# Mutating a minibinder against the mRNA interferase HigB

Target, HigB: MIMRLVANRALLDFSARYHAAEVALQTWRKVVESRAFANFSELRSTFNTVDRVGAFDVFDIGGNKYRIVAAIHFNRQIMYIRHVFTHQEYDAWAP

Starting binder, 87 residues: MSKKNEDRKLTKKERKEVRKAINKALKIVKKALKKFPGNEELKNSEQLLKELLEETDTVKYNIEDFLAFVAFTILDAIDIAEKLANQ

The two are predicted to dock like this:
Amino acid sequence: MIMRLVANRALLDFSARYHAAEVALQTWRKVVESRAFANFSELRSTFNTVDRVGAFDVFDIGGNKYRIVAAIHFNRQIMYIRHVFTHQEYDAWAP
Amino acid sequence: MSKKNEDRKLTKKERKEVRKAINKALKIVKKALKKFPGNEELKNSEQLLKELLEETDTVKYNIEDFLAFVAFTILDAIDIAEKLANQ
Repeated sequence: MIMRLVANRALLDFSARYHAAEVALQTWRKVVESRAFANFSELRSTFNTVDRVGAFDVFDIGGNKYRIVAAIHFNRQIMYIRHVFTHQEYDAWAP
Repeated sequence: MSKKNEDRKLTKKERKEVRKAINKALKIVKKALKKFPGNEELKNSEQLLKELLEETDTVKYNIEDFLAFVAFTILDAIDIAEKLANQ
């Protein structure tokens, strides 16, 4: 079973506001949708900078320029993209 | 796929029903947290349910996918609470 992304419209909306992010976001999406991830350790083996923050996994992409905040049910292979932020937007949102 | 990209908010009825379901799951999780206050799975379920509750006011695009994710979150929260109760 391959990871199912929900709310991937958030990637398109962010790219419309920040055109420079488009390639990084689509590359990230292709990798996520190309495989299953059994748990956080397996996710981190592919996305080595991903950080677990409470209920969310936060991906650092584009050389620390952008953050994807996602919630993942590994047992169901479903990932909800909660937010896509610039680094500055993430700092303002993060507790 | 283009139809799912159109603007659509939850109807008032849908919002009411999904928020009711989330709040019911939150009640179960909070009750379980009284018995198992350090349990990380319960704490993460509570955090996620609270975030989804807030999202019901702003979500658009892919409503069916959002509702499915909420349902899985609720089911997982109940499963965690039941598993702990059976230890």

The site on HigB consists mainly of strands and loops. Target residues V6, F56, A71, I78 and Y80 offer a largely nonpolar surface, accompanied by H73 and the arginines R4, R9, R76 and R82. The binder meets it with helices 2 and 3 and the loop between them.

All structures and binding effects described here are computed, not measured. Each mutant is made from, and compared with, the best design so far, called the template.

## Mutant 1: L75E

Binder L75, in helix 3, only grazes target R76. What consequence does L75E have for binding?

Prediction: Binding becomes stronger.

The glutamate forms a salt bridge with target R76, which probably outweighs the loss of a hydrogen bond between binder D76 and target N75. L75E joins the template.

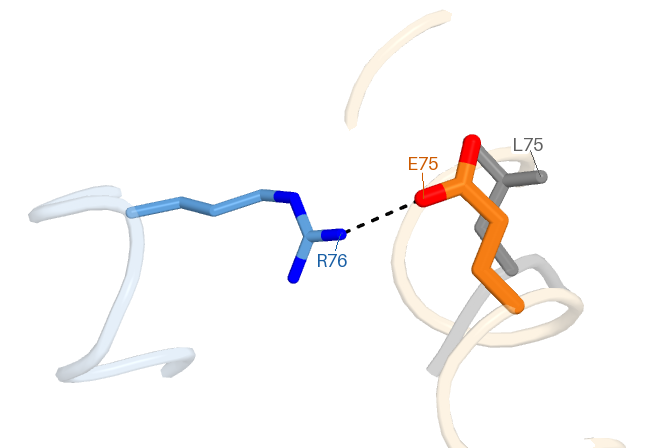
L75E beside target R76, with the old side chain gray, the new one orange and the target blue. Throughout, dashed lines are the polar contacts of just the one model drawn; the description keeps to bonds found in a majority of the models.

## Mutant 2: V59K

Binder V59, in the loop after helix 2, lightly touches target Y80. Does V59K tend to improve or spoil binding?

Prediction: It seems to do neither.

The lysine sits near the like charge of target R82, and binder Y61 loses contact with target R9, A10 and D13. New packing of binder E55 against target R82 may offset any cost. The template keeps V59.

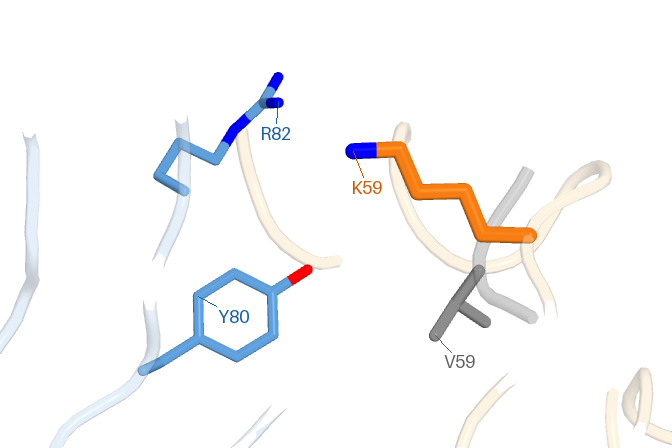
V59K with target Y80 and R82.

## Mutant 3: L48I

Binder L48, in helix 2, rests against target F56 and A71. What does L48I do to binding?

Prediction: It severely impairs binding.

No reliable arrangement of the complex emerges, so there are no new contacts to interpret. Isoleucine branches closer to the backbone than leucine and may fit this patch poorly. L48 stays.

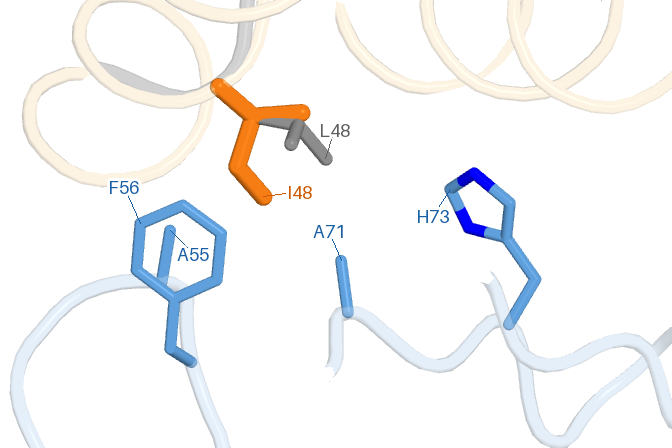
L48I laid onto the template's pose, with target A55, F56, A71 and H73.

## Mutant 4: N44G

Binder N44, in helix 2, lies against target loop residues G54 and A55. Relative to the template, is N44G a tighter or a looser binder?

Prediction: Looser.

Glycine keeps only a faint contact with target A55. Removing the side chain likely costs both packing and helix stability. The mutation is dropped.

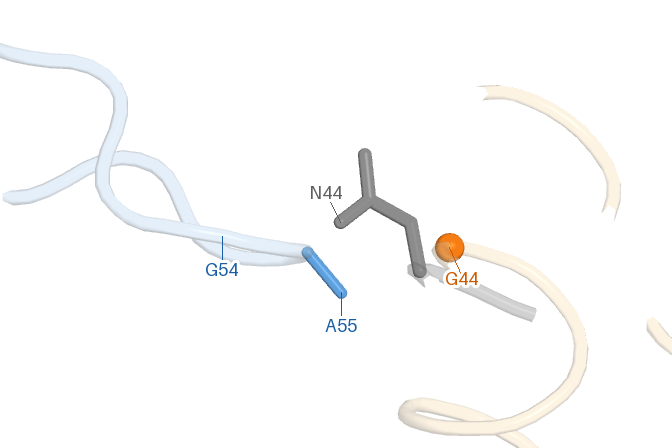
N44G with target G54 and A55.

## Mutant 5: Y61A

Binder Y61, in the loop before helix 3, contacts target A7, R9 and A10 and hydrogen-bonds to target D13. How does Y61A affect binding?

Prediction: Binding becomes much stronger.

Alanine just brushes target A7, and binder N62 loses its hydrogen bond to that residue's backbone. Helix 2 gains, however: binder L52 meets target Y80, while binder E54 forms a salt bridge with target R82 and binder E55 packs against it. The bulky ring may have kept this helix from settling. Y61A is carried forward with L75E.

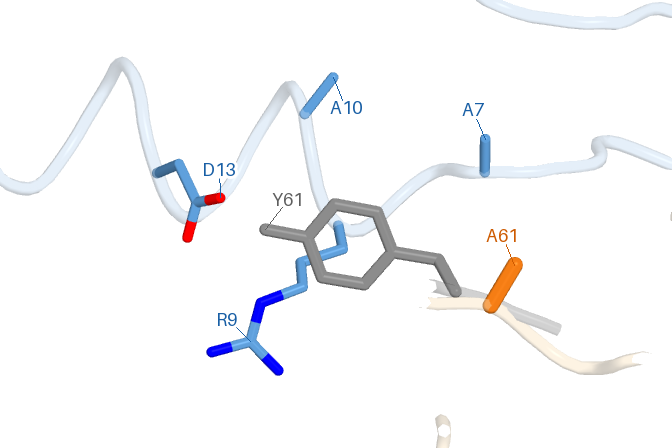
Y61A with target A7, R9, A10 and D13.

## Mutant 6: L48I

In the updated template, binder L48 still rests on target F56 and A71. Does L48I tend to improve or spoil binding here?

Prediction: It tends to spoil it.

Isoleucine contacts target A55 instead, and binder L52 parts from target Y80. Both tests of this mutation suggest that leucine's shape matters as well as its hydrophobicity. L48 is retained.

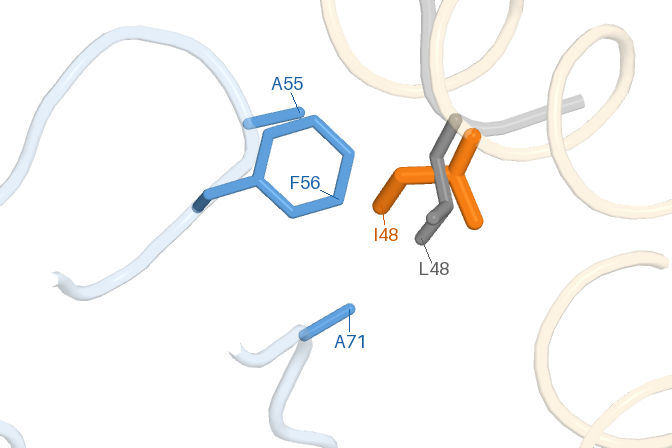
L48I with target A55, F56 and A71.

## Mutant 7: T56I

Binder T56, in helix 2, makes no consistent contact with the target. What does T56I do to binding?

Prediction: It greatly impairs binding.

Isoleucine finds no steady partner either, yet the binder shifts, and its N44, Q47 and E55 lose packing against target G54, F56 and R82, respectively. Contacts at the mutated position do not explain the shift. The template keeps T56.

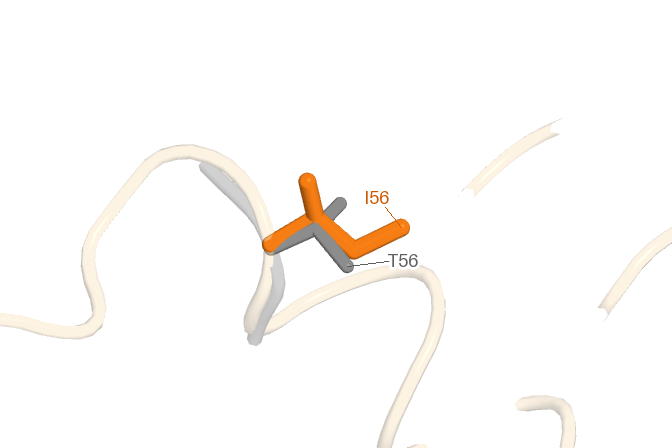
T56I, with the old binder laid onto the new pose and no target residue near enough to draw.

## Mutant 8: D65R

Binder D65, in helix 3, forms a salt bridge with target R4 and touches target V6. Is D65R a tighter or a looser binder than the template?

Prediction: Far looser.

The binder docks differently. Its new arginine pairs with target D57, hydrogen-bonds to the backbone of target G54, A55 and F56, and lies against target A55 and the like-charged R52. Repulsion from target R4 plausibly disfavors the original pose. D65R is dropped.

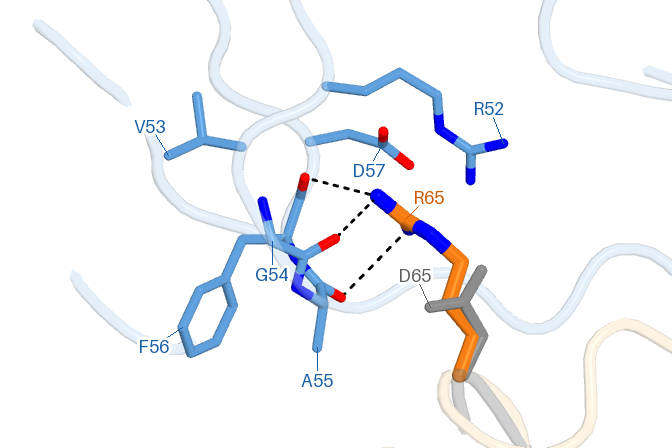
D65R, with the old binder laid onto the new pose, beside target R52, V53, G54, A55, F56 and D57.

## Mutant 9: D65P

Proline now replaces binder D65, the partner of target R4 and V6. What consequence does D65P have for binding?

Prediction: Binding becomes much weaker.

The binder cannot be placed with confidence. Proline lacks a backbone amide hydrogen and restricts the chain, so it may distort this part of helix 3. The template is unchanged.

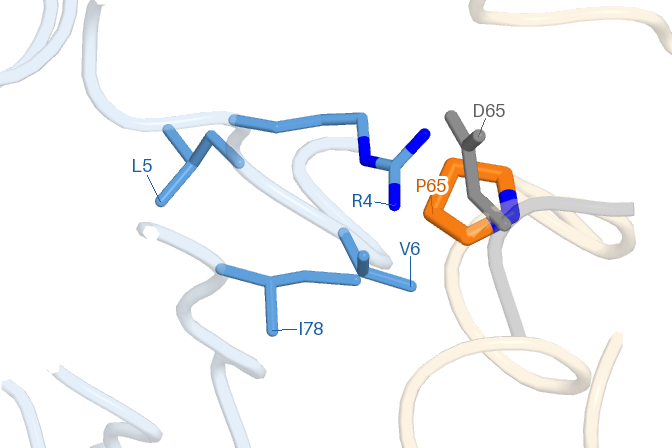
D65P laid onto the template's pose, with target R4, L5, V6 and I78.

## Mutant 10: F69Y

Binder F69, in helix 3, nestles among target A71, H73, I78 and Y80. Is F69Y likely to improve or spoil binding?

Prediction: It tends to spoil it.

Tyrosine keeps these partners except target A71, which binder L48 also loses as it meets target A55. Binder N44 and L52 separate from target G54 and Y80, respectively. The added hydroxyl probably suits this snug, largely nonpolar spot poorly. F69 stays.

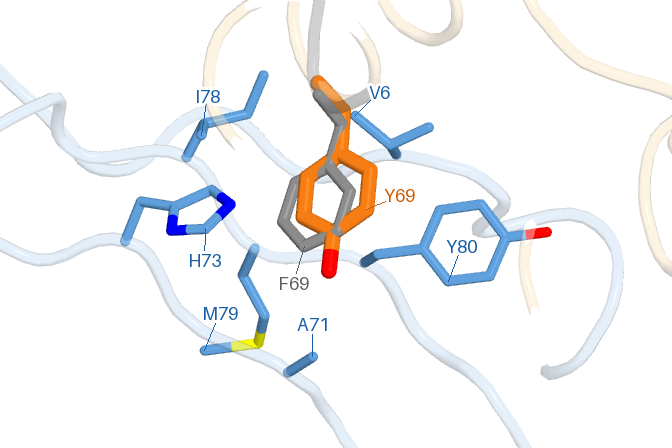
F69Y with target V6, A71, H73, I78, M79 and Y80.

## Mutant 11: Q47K

Binder Q47, in helix 2, lies against target A55 and F56 and hydrogen-bonds to the A55 backbone. What does Q47K do to binding?

Prediction: It impairs binding.

Lysine retains only the contact with target F56. The glutamine amide seems better suited to holding the target's backbone, and the template keeps it.

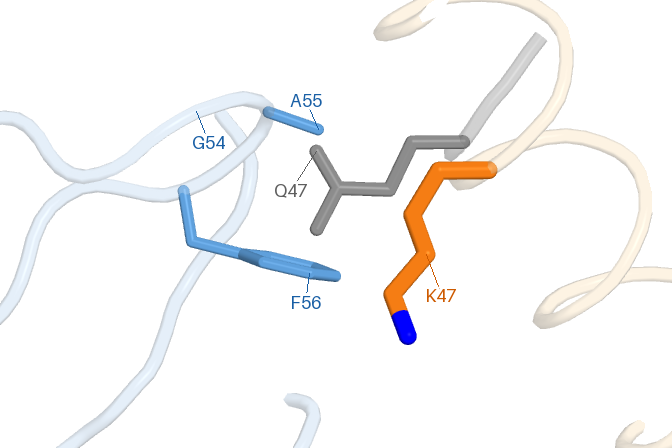
Q47K with target G54, A55 and F56.

## Mutant 12: D7V

Binder D7, in a loop near the N-terminus, makes glancing contact with target R9. Relative to the template, is D7V tighter or looser?

Prediction: Neither; affinity is about the same.

Valine has no lasting target contact, which suggests that this position contributes little. D7V is not carried forward.

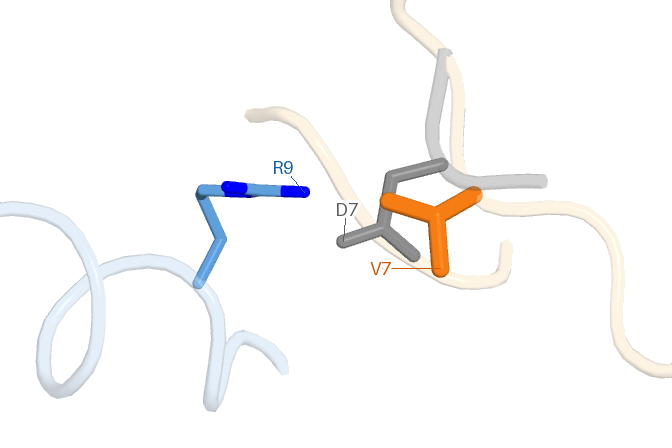
D7V with target R9.

## Mutant 13: D65L

Leucine replaces binder D65, which pairs with target R4 and touches target V6. How does D65L affect binding?

Prediction: Binding is essentially unchanged.

Leucine gives up the salt bridge but still packs against target V6. Nonpolar contact may make up for the missing charge pair. The template keeps D65.

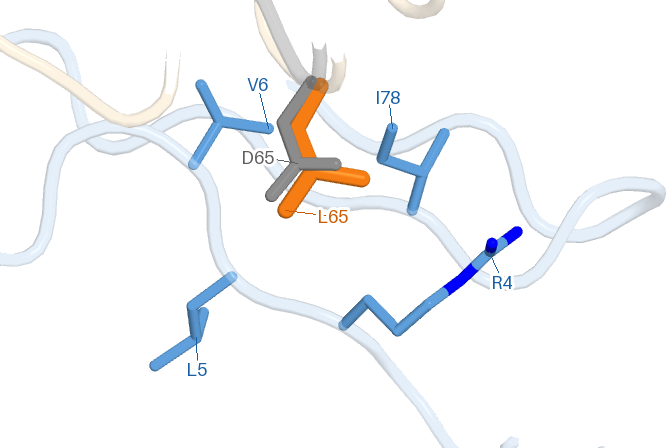
D65L with target R4, L5, V6 and I78.

## Mutant 14: N44E

Binder N44 sits against target G54 and A55. Does N44E tend to improve or spoil binding?

Prediction: It spoils it badly.

The binder adopts another pose, in which the glutamate touches target V6 and hydrogen-bonds to the backbone of target A7. A longer, charged side chain may be hard to accommodate at the original spot. N44 stays.

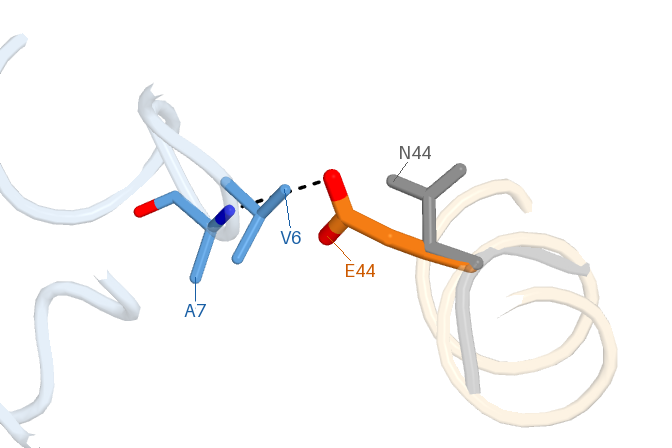
N44E, with the old binder laid onto the new pose, beside target V6 and A7.

## Mutant 15: D65G

Glycine takes the place of binder D65, next to target R4 and V6. What does D65G do to binding?

Prediction: It impairs binding.

Glycine only skims target R4, V6 and I78. Binder A61 gains contact with target R9, while binder E55 loses packing against target R82. Since leucine is tolerated, lost packing on target V6 or a more flexible helix is a likelier cause than lost charge alone. D65G is dropped.

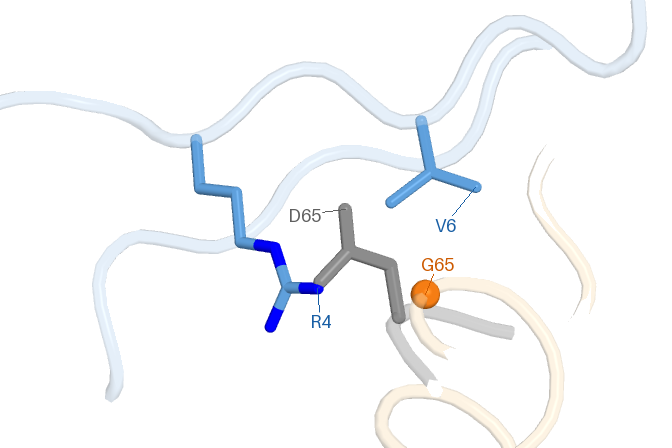
D65G with target R4 and V6.

## Mutant 16: E55D

Binder E55, in helix 2, hydrogen-bonds to target Y80, forms a salt bridge with target R82 and packs against both. Is E55D a tighter or a looser binder than the template?

Prediction: Tighter.

Aspartate makes the same contacts, so these alone do not explain the gain. Its shorter side chain may give up less freedom on binding. E55D joins the template.

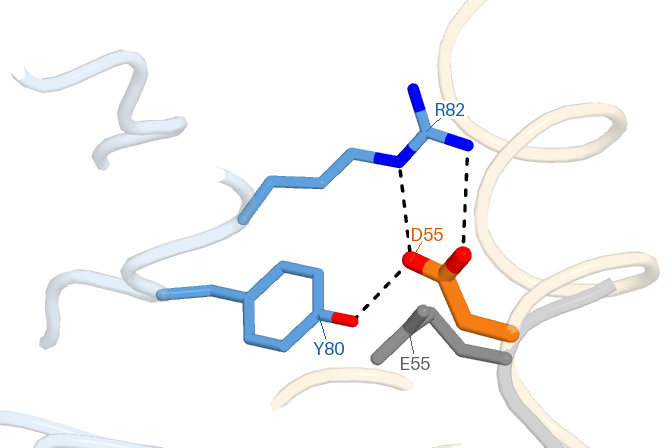
E55D with target Y80 and R82.

## L75E+Y61A+E55D

The best design overall carries these three mutations. It is predicted to bind far better than the starting binder, with a confidently modelled interface.

Final binder: MSKKNEDRKLTKKERKEVRKAINKALKIVKKALKKFPGNEELKNSEQLLKELLEDTDTVKANIEDFLAFVAFTIEDAIDIAEKLANQ

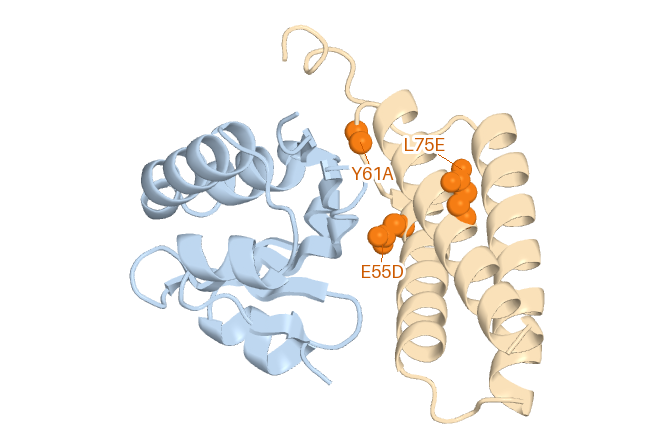
The final complex, with the target pale blue, the binder pale orange and the side chains changed by L75E+Y61A+E55D as orange spheres.

## What HigB wants from a binder

The predictions favor a closely fitted nonpolar core: binder L48 against target F56 and A71, and binder F69 among target A71, H73, I78 and Y80. Binder L52, F66 and F72 extend this packing, though they are not varied here. Acidic side chains suit the surrounding arginines, with binder E54 and D55 at target R82, and binder E75 and D76 at target R76.

Along target G54 to F56, the predictions favor the neutral amides of binder N44 and Q47. Binder position 61 does better with small alanine than with tyrosine, and position 65 accepts aspartate or leucine, both of which reach target V6.

On the binder, the predictions argue against isoleucine at 48 or 56, tyrosine at 69, lysine at 47, glycine or glutamate at 44, and arginine, proline or glycine at 65.